User: I have a target and a starting nanobody, and I want to learn what makes a design better here. The target is the bacterial heme-degrading monooxygenase HmoB.
Target sequence: MIVAMNCITVPENQVEEFERRFLQRERLLAKAPGFLRFDLLRRGRAGDYVVLTYWRSESDFRSWVKSDLFKRAHAREAERPLGGHSELRLYEVIDSESAAGSSFAALSPDDEHALGEALAN
Starting nanobody: QVQLQESGGGLVQAGGSLRLSCAASGNILAFINMGWYRQAPGKEREFVAAIDDDGKTKYADSVKGRFTISRDNAKNTVYLQMNSLKPEDTAVYYCASIGFGYWGQGTQVTVSS

In silico complex, binder last:
Amino acid sequence: MIVAMNCITVPENQVEEFERRFLQRERLLAKAPGFLRFDLLRRGRAGDYVVLTYWRSESDFRSWVKSDLFKRAHAREAERPLGGHSELRLYEVIDSESAAGSSFAALSPDDEHALGEALAN
Amino acid sequence: QVQLQESGGGLVQAGGSLRLSCAASGNILAFINMGWYRQAPGKEREFVAAIDDDGKTKYADSVKGRFTISRDNAKNTVYLQMNSLKPEDTAVYYCASIGFGYWGQGTQVTVSS
């Protein structure tokens, strides 16, 4: 399991448009083979973001980047880009823990999710 | 780290040609979907052309038939051949990694009448 971490900085005057584009995005990641989870993280209101995507393998992530789904997911950004910059890093997940009664698809199959919910009740 | 470096800009007369290059280094995943953009003074940055790692291309309507995007995967380099240049093509041209938000520093293209 790997995490693709994209650290993104946008100009302050583009923060609202950046967030709107993500919130209104077509949900194409869920169709990508090997995709497990997406998180959009925000640090304050100063245009500092992190996009985390979780994949069963690096090969699955590489296939997503090459896919027509990826091109379609980024079509608006490709035609009308926002300013700013980003940095991509790949990490291997070497340990993971989840709270009882929570689900984290990146740990699939998640037998611990089902047990955790039972114990929380 | 991904780095993108444009070159080949300059001053050219209307009707002339230029070839821009974008040399890329670092994480090769960022070079799968590459594009050229331009920004004229007082205007928003606009899409010019895109190419994927299989060589499939897309162009803005304003440049179709005049501009050609191409790539050399062995050199991690993307090109923009610009023919039949017009004064309206005057802009800073940027190379970009589509989907990952990497940008070059830009290269100035000035087309004089």
Where does the nanobody sit, and what holds it there?

Reply: Residues are numbered sequentially along each chain, not by an antibody scheme. The structures and outcomes here are all computed, not measured: they are what a structure prediction model expects, and real binding may differ.

The site combines a helical face of the target with a neighboring strand. Its greasy part includes the target's Phe61, Val65, Phe70 and Leu88, and the basic residues Arg62, Lys66 and Lys71 lie close by. In the starting model, the binder's Phe100, in CDR3, fills the greasy part, and its backbone hydrogen-bonds to the target's Ser86. In CDR1, the binder's Leu29 rests on Phe61 and Arg62, Ile32 covers Val65 and Lys66, and the Asn33 side chain hydrogen-bonds to the backbone of Val65. In CDR2, the binder's Asp52 and Asp53 form salt bridges with the target's Lys71 and Lys66, while Lys58 pairs with Glu79.

User: Begin with CDR1. What does the mutation I28P do?

Reply: I28P is predicted to be tolerated, with a score about level with the starting design, which remains the parent sequence. The binder's Ile28 only grazes the target's Arg62, and Pro28 has no lasting contact. Little was there to lose, which probably explains the flat result.

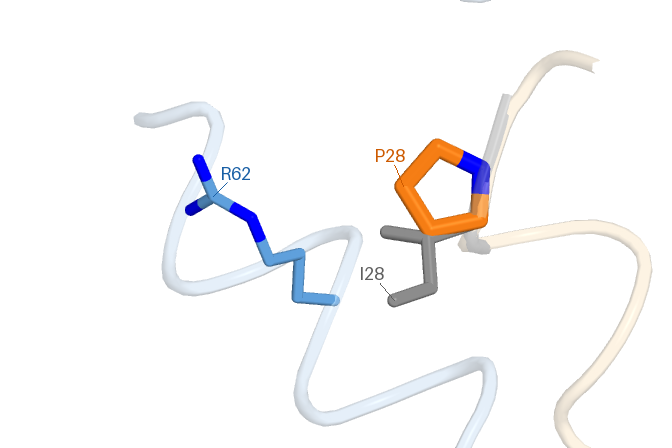
Close-up of I28P beside the target's Arg62, with the old side chain in gray, the new one in orange and the target's residue in blue. Each close-up shows one of several predicted models, with close polar atoms joined by dashes; the discussion ignores those that don't recur across predictions.

User: Now CDR3: F100Y together with G101E?

Reply: This pair scores below the parent sequence, which stays in place. The binder's Phe100 starts among the target's Phe61, Val65, Phe70 and Leu88, while Gly101 lies lightly against Gly84, His85 and Ser86. With Tyr100 and Glu101 the model cannot settle on a placement, so there are no new contacts to trust. A polar hydroxyl may suit that greasy pocket poorly, but the trial cannot separate the two mutations.

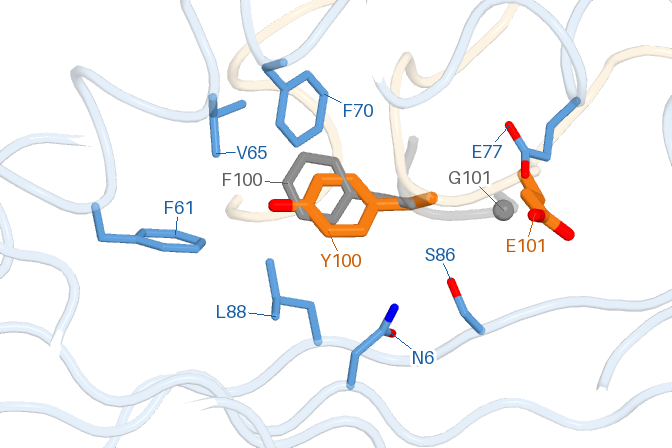
Close-up of F100Y and G101E, with the target's Phe61, Val65, Phe70, Ser86 and Leu88 among the residues drawn.

User: What about D52E with G101Q?

Reply: It is predicted to impair binding, and the parent sequence is unchanged. The binder's Asp52 has a salt bridge with the target's Lys71. Glu52 keeps the negative charge, yet the model again finds no reliable placement. Gln101 adds bulk where glycine had no side chain, a possible cause, though D52E could also contribute.

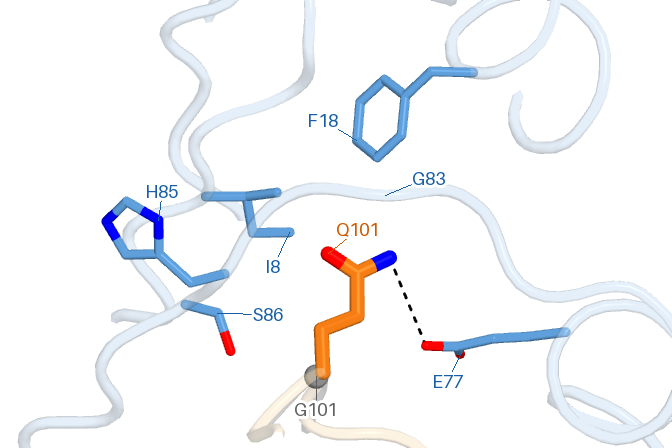
Close-up of G101Q, with the target's Glu77, Gly83, His85 and Ser86 among the residues drawn.

User: Suppose I28P returns, this time alongside N33L?

Reply: That combination is predicted to be advantageous, and it becomes the new parent sequence. Since I28P alone changes little, the gain points to N33L, at least with Pro28 present. The binder's Asn33 gives up its hydrogen bond to the Val65 backbone, and Leu33 lies against the target's Phe70 and Lys71. An apolar side chain probably suits Phe70 better.

The binder also moves. Its Asn27 side chain now hydrogen-bonds to the backbone of the target's Leu88, and Leu29 leaves Phe61 and Arg62 for Leu88 and Arg89. The bond from Tyr37 to the Ala78 backbone is lost.

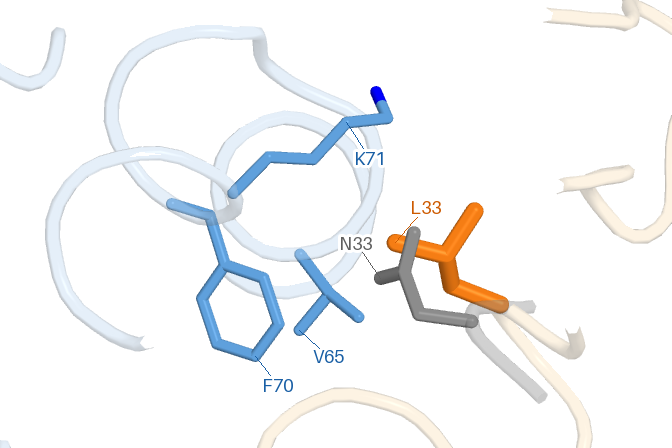
Close-up of N33L, with the target's Val65, Phe70 and Lys71 drawn.

User: On that new parent, what does G99W do in CDR3?

Reply: G99W scores far below the parent sequence, so it is not kept. The binder's Gly99 sits lightly against the target's Phe70 and His74. With Trp99 the model no longer gives a dependable placement. The likely problem is size: a large ring system replaces a residue with no side chain in a close-fitting spot.

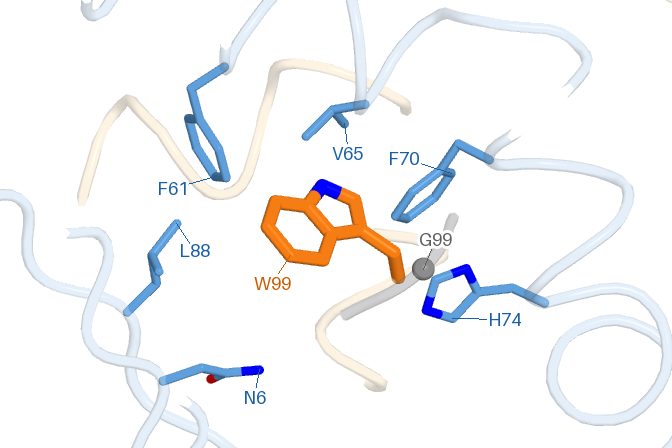
Close-up of G99W, with the target's Phe61, Val65, Phe70, His74 and Leu88 among the residues drawn.

User: And D53Y in CDR2?

Reply: D53Y is less likely to bind, by the model, and the parent sequence stands. The binder's Asp53 forms salt bridges with the target's Arg62 and Lys66, whereas Tyr53 has no lasting contact. Losing a negative charge beside two basic residues is a plausible cause. The binder also slides back: Leu29 returns to Phe61 and Arg62, and Asn27 loses its bond to the Leu88 backbone.

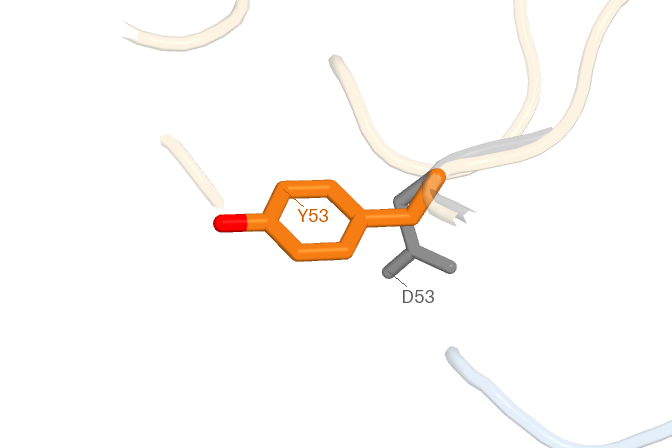
Close-up of D53Y, with the old binder laid onto the new pose and no target residue near enough to be drawn.

User: Could position 53 keep its charge, as in I32A plus D53E?

Reply: That pair is predicted to be strongly damaging, and the parent sequence is kept. The binder's Ile32 covers the target's Arg62, Val65 and Lys66, but Ala32 reaches only Val65. Glu53 touches Lys66 without the salt bridges Asp53 had. The binder slides back here too, and Asn27 loses its bond to Leu88. Alanine's small size may leave the surface poorly covered, but this trial alone cannot assign the blame.

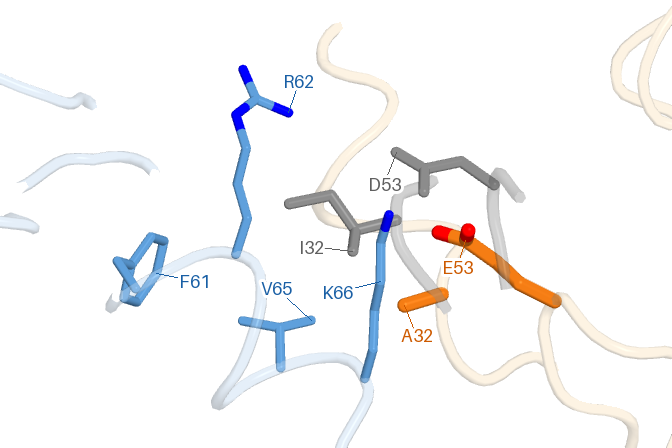
Close-up of I32A and D53E, with the target's Phe61, Arg62, Val65 and Lys66 drawn.

User: How about larger aromatics, L29F and I98F together?

Reply: They score far below the parent sequence, which is retained. The binder's Leu29 rests on the target's Leu88, Arg89 and Leu90; Phe29 keeps Leu90, adds Glu58 and loses the other two. Phe98 gains contact with Phe70 and Lys71, where Ile98 had only a light touch at Phe70. The added contacts do not explain so large a drop, and the two mutations cannot be told apart.

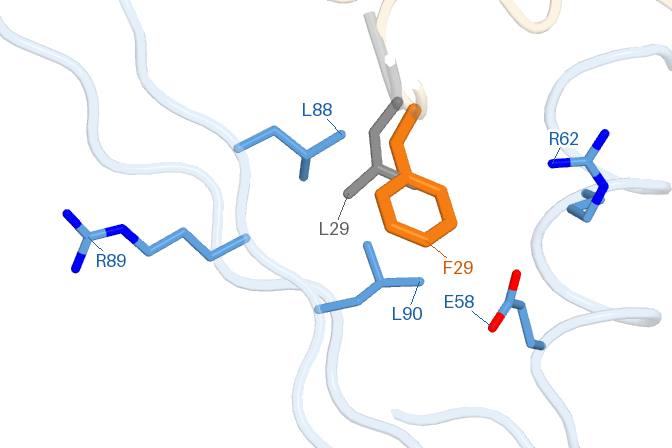
Close-up of L29F, with the target's Glu58, Arg62, Leu88, Arg89 and Leu90 drawn.

User: What if D53E is made by itself?

Reply: D53E alone is predicted to improve binding and is carried forward into the parent sequence. The binder's Glu53 forms the same salt bridges with the target's Arg62 and Lys66 as Asp53 did, so the contacts don't show where the gain comes from. Glutamate's longer side chain may simply fit this spot better. The result also casts I32A as the likely culprit in the earlier pair.

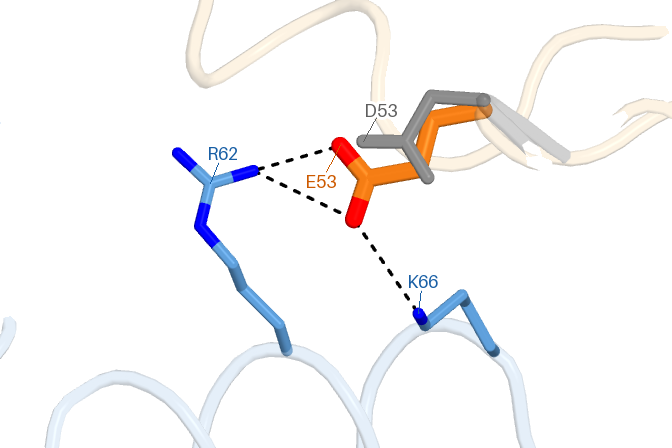
Close-up of D53E, with the target's Arg62 and Lys66 drawn.

User: Next, F31L in CDR1 with K58D in CDR2?

Reply: The pair scores above the parent sequence and replaces it. Neither Phe31 nor Leu31 has a lasting contact with the target. At position 58 the binder's charge is reversed: Lys58 paired with the target's Asp68, while Asp58 pairs with Lys71. That puts Asp58 uncomfortably close to Asp68, and the backbone bond from the binder's Gly99 to His74 disappears. The contacts show a trade, not a clear reason for the gain, and the credit stays shared.

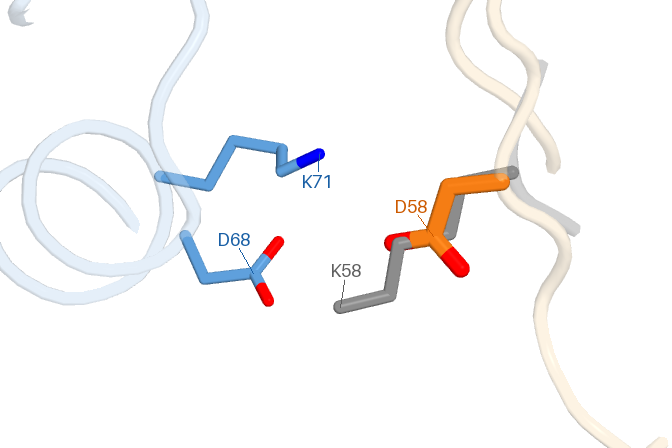
Close-up of K58D, with the target's Asp68 and Lys71 drawn.

User: Does A30V with Y102L change anything?

Reply: Hardly: the model puts it about level with the parent sequence, which is not replaced. The binder's Tyr102 loses its side-chain hydrogen bond to the Ser86 backbone, and Leu102 just brushes Ser86. Meanwhile Val30 gains contact with the target's Leu88, where Ala30 had none. Those changes may offset each other, though their separate effects are unknown.

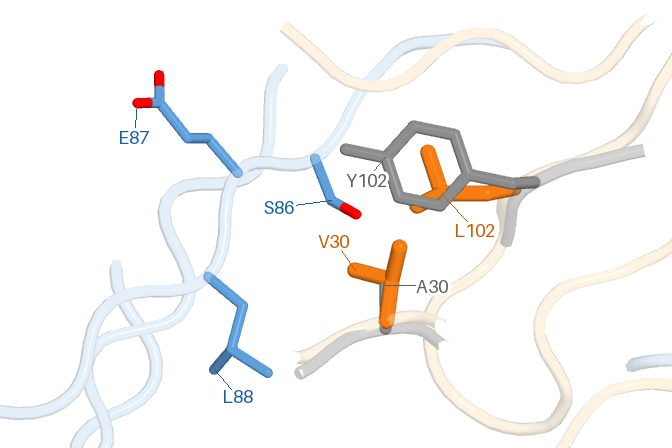
Close-up of A30V and Y102L, with the target's Ser86, Glu87 and Leu88 drawn.

User: Would a bigger side chain at 33 help, as in L33W?

Reply: L33W is predicted to impair binding, leaving the parent sequence as it was. The binder's Trp33 keeps the target's Phe70 and Lys71 and adds Ala78. But Leu29 goes back to Phe61 and Arg62, and the Asn27 bond to the Leu88 backbone is lost. Tryptophan is probably too bulky here to keep the arrangement that came with Leu33.

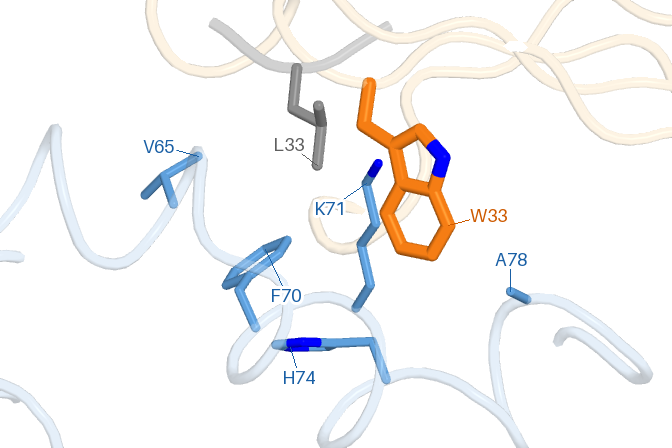
Close-up of L33W, with the target's Val65, Phe70, Lys71, His74 and Ala78 drawn.

User: And G99I with F100V?

Reply: By the model, this pair is less likely to bind than the parent sequence, which holds its place. The binder's Val100 keeps the backbone bond to Ser86 but loses Phe100's contacts with Val65, Phe70 and Leu88. Ile99 gains Val65, while the framework residue Arg45 lets go of the target's Glu79. Valine may be too small to fill the pocket, although G99I could share the blame.

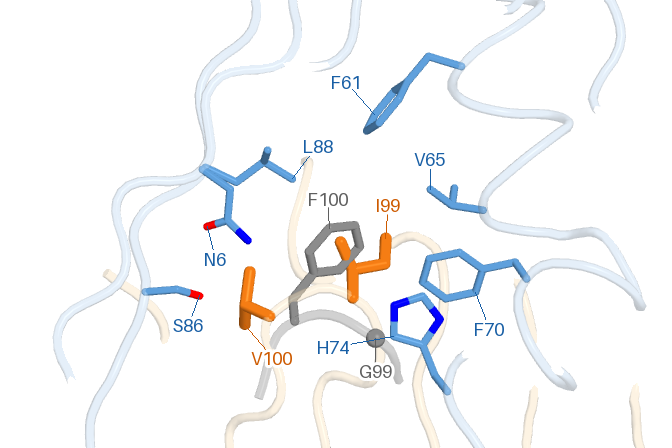
Close-up of G99I and F100V, with the target's Val65, Phe70, His74, Ser86 and Leu88 among the residues drawn.

User: What about L33F with D54Y?

Reply: It scores far below the parent sequence and is dropped. The binder's Leu33 sits on the target's Phe70 and Lys71, and Asp54 has a salt bridge with Lys66. The model offers no trustworthy placement for the pair. Losing the negative charge of Asp54 near Lys66 could hurt, but L33F changes at the same time.

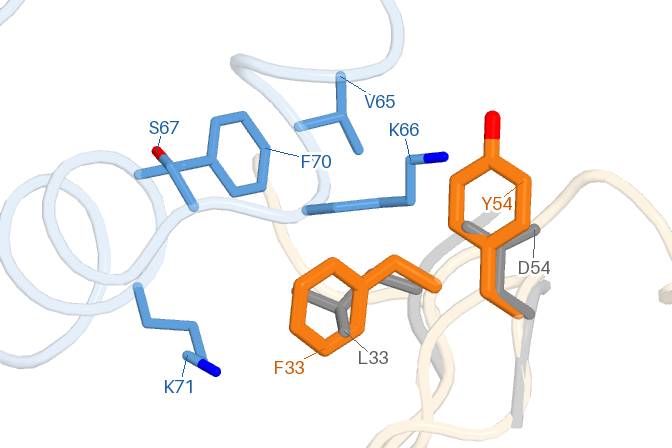
Close-up of L33F and D54Y, with the variant laid onto the earlier design's pose and the target's Val65, Lys66, Ser67, Phe70 and Lys71 drawn.

User: Is Glu53 doing real work? Try E53A.

Reply: E53A is predicted to be damaging, so the parent sequence keeps Glu53. The salt bridges with the target's Arg62 and Lys66 vanish, and Ala53 has no lasting contact. Leu29 also loses Arg89. As this is a single mutation, the drop belongs to position 53, and the missing charge is the likely reason.

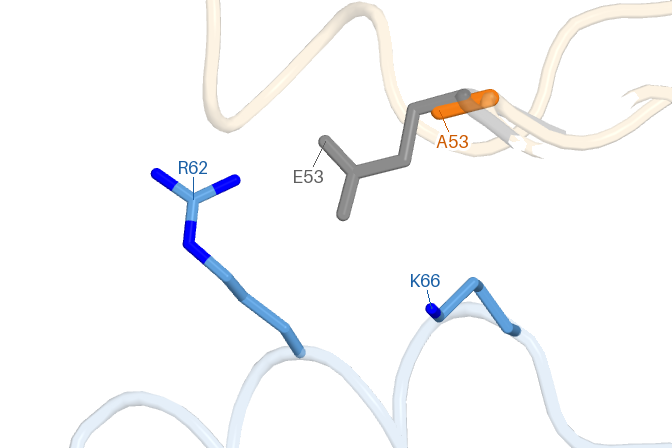
Close-up of E53A, with the target's Arg62 and Lys66 drawn.

User: Now two CDR1 neighbors, I32Y and L33S?

Reply: Together they are predicted to impair binding severely, and the parent sequence remains. The binder's Ile32 covers Arg62, Val65 and Lys66, next to Leu33 on Phe70 and Lys71. With Tyr32 and Ser33, no placement can be relied on. Both replacements bring a polar hydroxyl to a partly greasy surface, a plausible cost that cannot be divided between them.

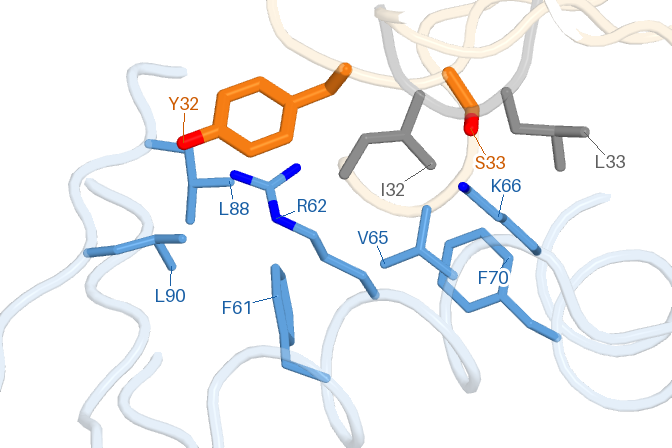
Close-up of I32Y and L33S, with the target's Arg62, Val65, Lys66, Phe70 and Leu88 among the residues drawn.

User: Can the CDR3 pocket take F100W?

Reply: Yes, F100W is predicted to be tolerated, about equal to the parent sequence, which is kept. The binder's Trp100 still touches the target's Phe70 and Leu88, gives up Val65 and gains Asn6 and Phe61. Its backbone bond to Ser86 survives. Another large aromatic probably fills the pocket about as well.

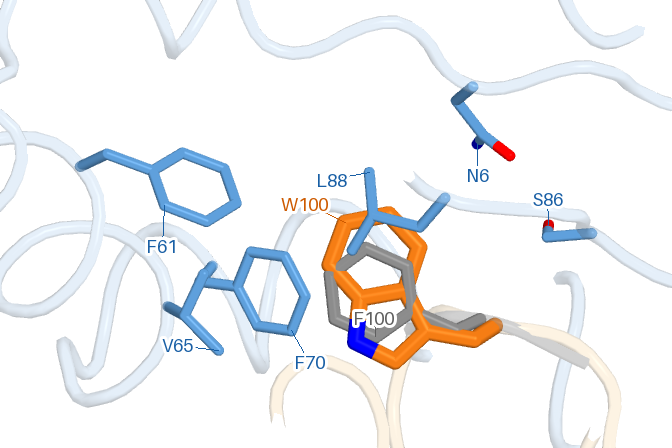
Close-up of F100W, with the target's Asn6, Phe61, Val65, Phe70, Ser86 and Leu88 drawn.

User: And L33N with D58K, putting the starting residues back at those positions?

Reply: The pair scores far below the parent sequence, so Leu33 and Asp58 stay. The binder's Asn33 regains its hydrogen bond to the Val65 backbone and still touches Phe70, but loses Lys71. Lys58 gives up the salt bridge with Lys71 and merely brushes Glu79. Asp52 picks up a salt bridge with Lys71, evidently not enough to compensate. Losing the apolar Leu33 may matter, but the shares are unresolved.

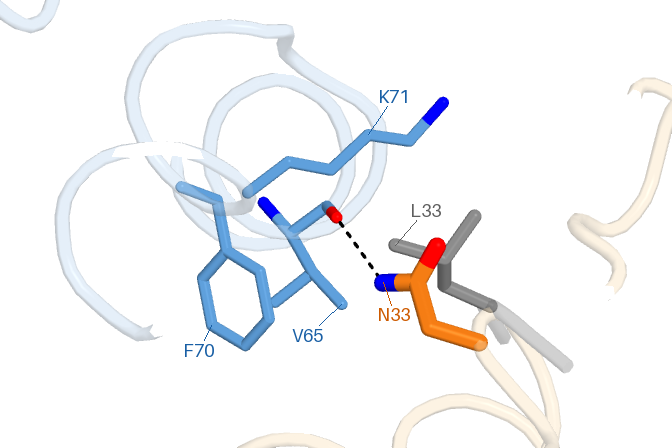
Close-up of L33N, with the target's Val65, Phe70 and Lys71 drawn.

User: What happens with L29Q and G99V?

Reply: This pair is predicted to be highly damaging and does not replace the parent sequence. The binder's Gln29 hydrogen-bonds to the target's Glu58 but leaves Leu88, Arg89 and Leu90. Val99 gains Val65 and Phe70. The binder shifts, Asn27 loses its bond to the Leu88 backbone, and Tyr102 gains Glu87. A polar side chain probably replaces Leu29 poorly, though G99V may contribute.

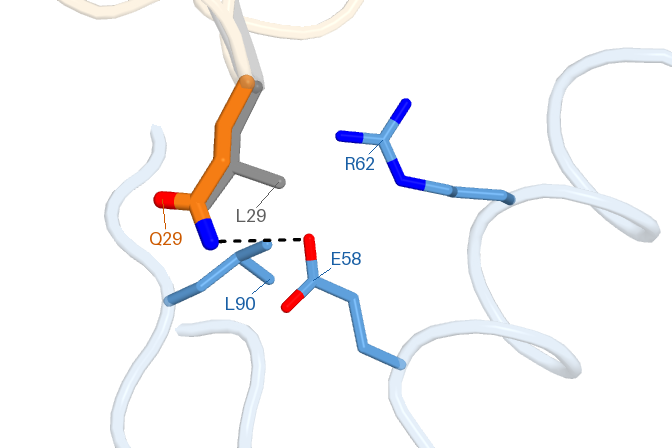
Close-up of L29Q, with the old binder laid onto the new pose and the target's Glu58, Arg62 and Leu90 drawn.

User: Which sequence is best overall, then?

Reply: The best is the parent sequence left standing, which carries I28P, F31L, N33L, D53E and K58D. It scores far above the starting design, and the model is confident of its interface.
Final nanobody: QVQLQESGGGLVQAGGSLRLSCAASGNPLALILMGWYRQAPGKEREFVAAIDEDGKTDYADSVKGRFTISRDNAKNTVYLQMNSLKPEDTAVYYCASIGFGYWGQGTQVTVSS

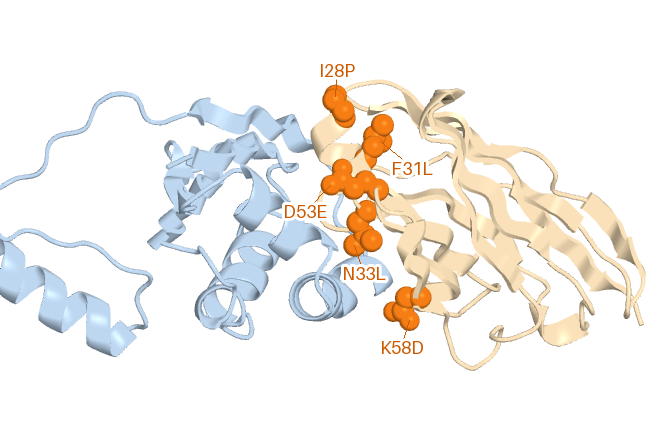
The whole final complex, with the target in pale blue, the binder in pale orange and the side chains that differ from the start as orange spheres.

User: What does this target want from a binder?

Reply: The predictions favor a greasy center with negative charge beside it.

At position 100, they favor a large, purely apolar aromatic: Phe and Trp do equally well against Phe61, Phe70 and Leu88. Tyr and Val appear only in losing pairs, so the case against them is weaker. At 33, Leu suits Phe70 and Lys71. Trp alone is worse, and Phe, Ser and Asn fall in pairs. Keep Ile at 32, where Ala looks harmful and Tyr fails in a pair, and Leu at 29, where Phe and Gln each fail alongside another mutation.

At 53, the favored side chain is Glu, facing the target's Arg62 and Lys66. Asp is weaker, and the uncharged Tyr and Ala each do worse than the acid they replace. Asp58, facing Lys71, belongs to a winning pair, but its own share is unproven. Asp54 also pairs with Lys66 and seems worth keeping.

Avoid bulk at 99: Trp alone is very damaging, and Ile and Val sit in losing pairs. Gly101 deserves similar caution, since Glu and Gln there were tried only in losing pairs. Position 28 is forgiving.

Finally, watch the binder's Asn27. Its bond to the Leu88 backbone is lost in several of the weaker variants, so a mutation that adds contacts locally can still cost the overall fit.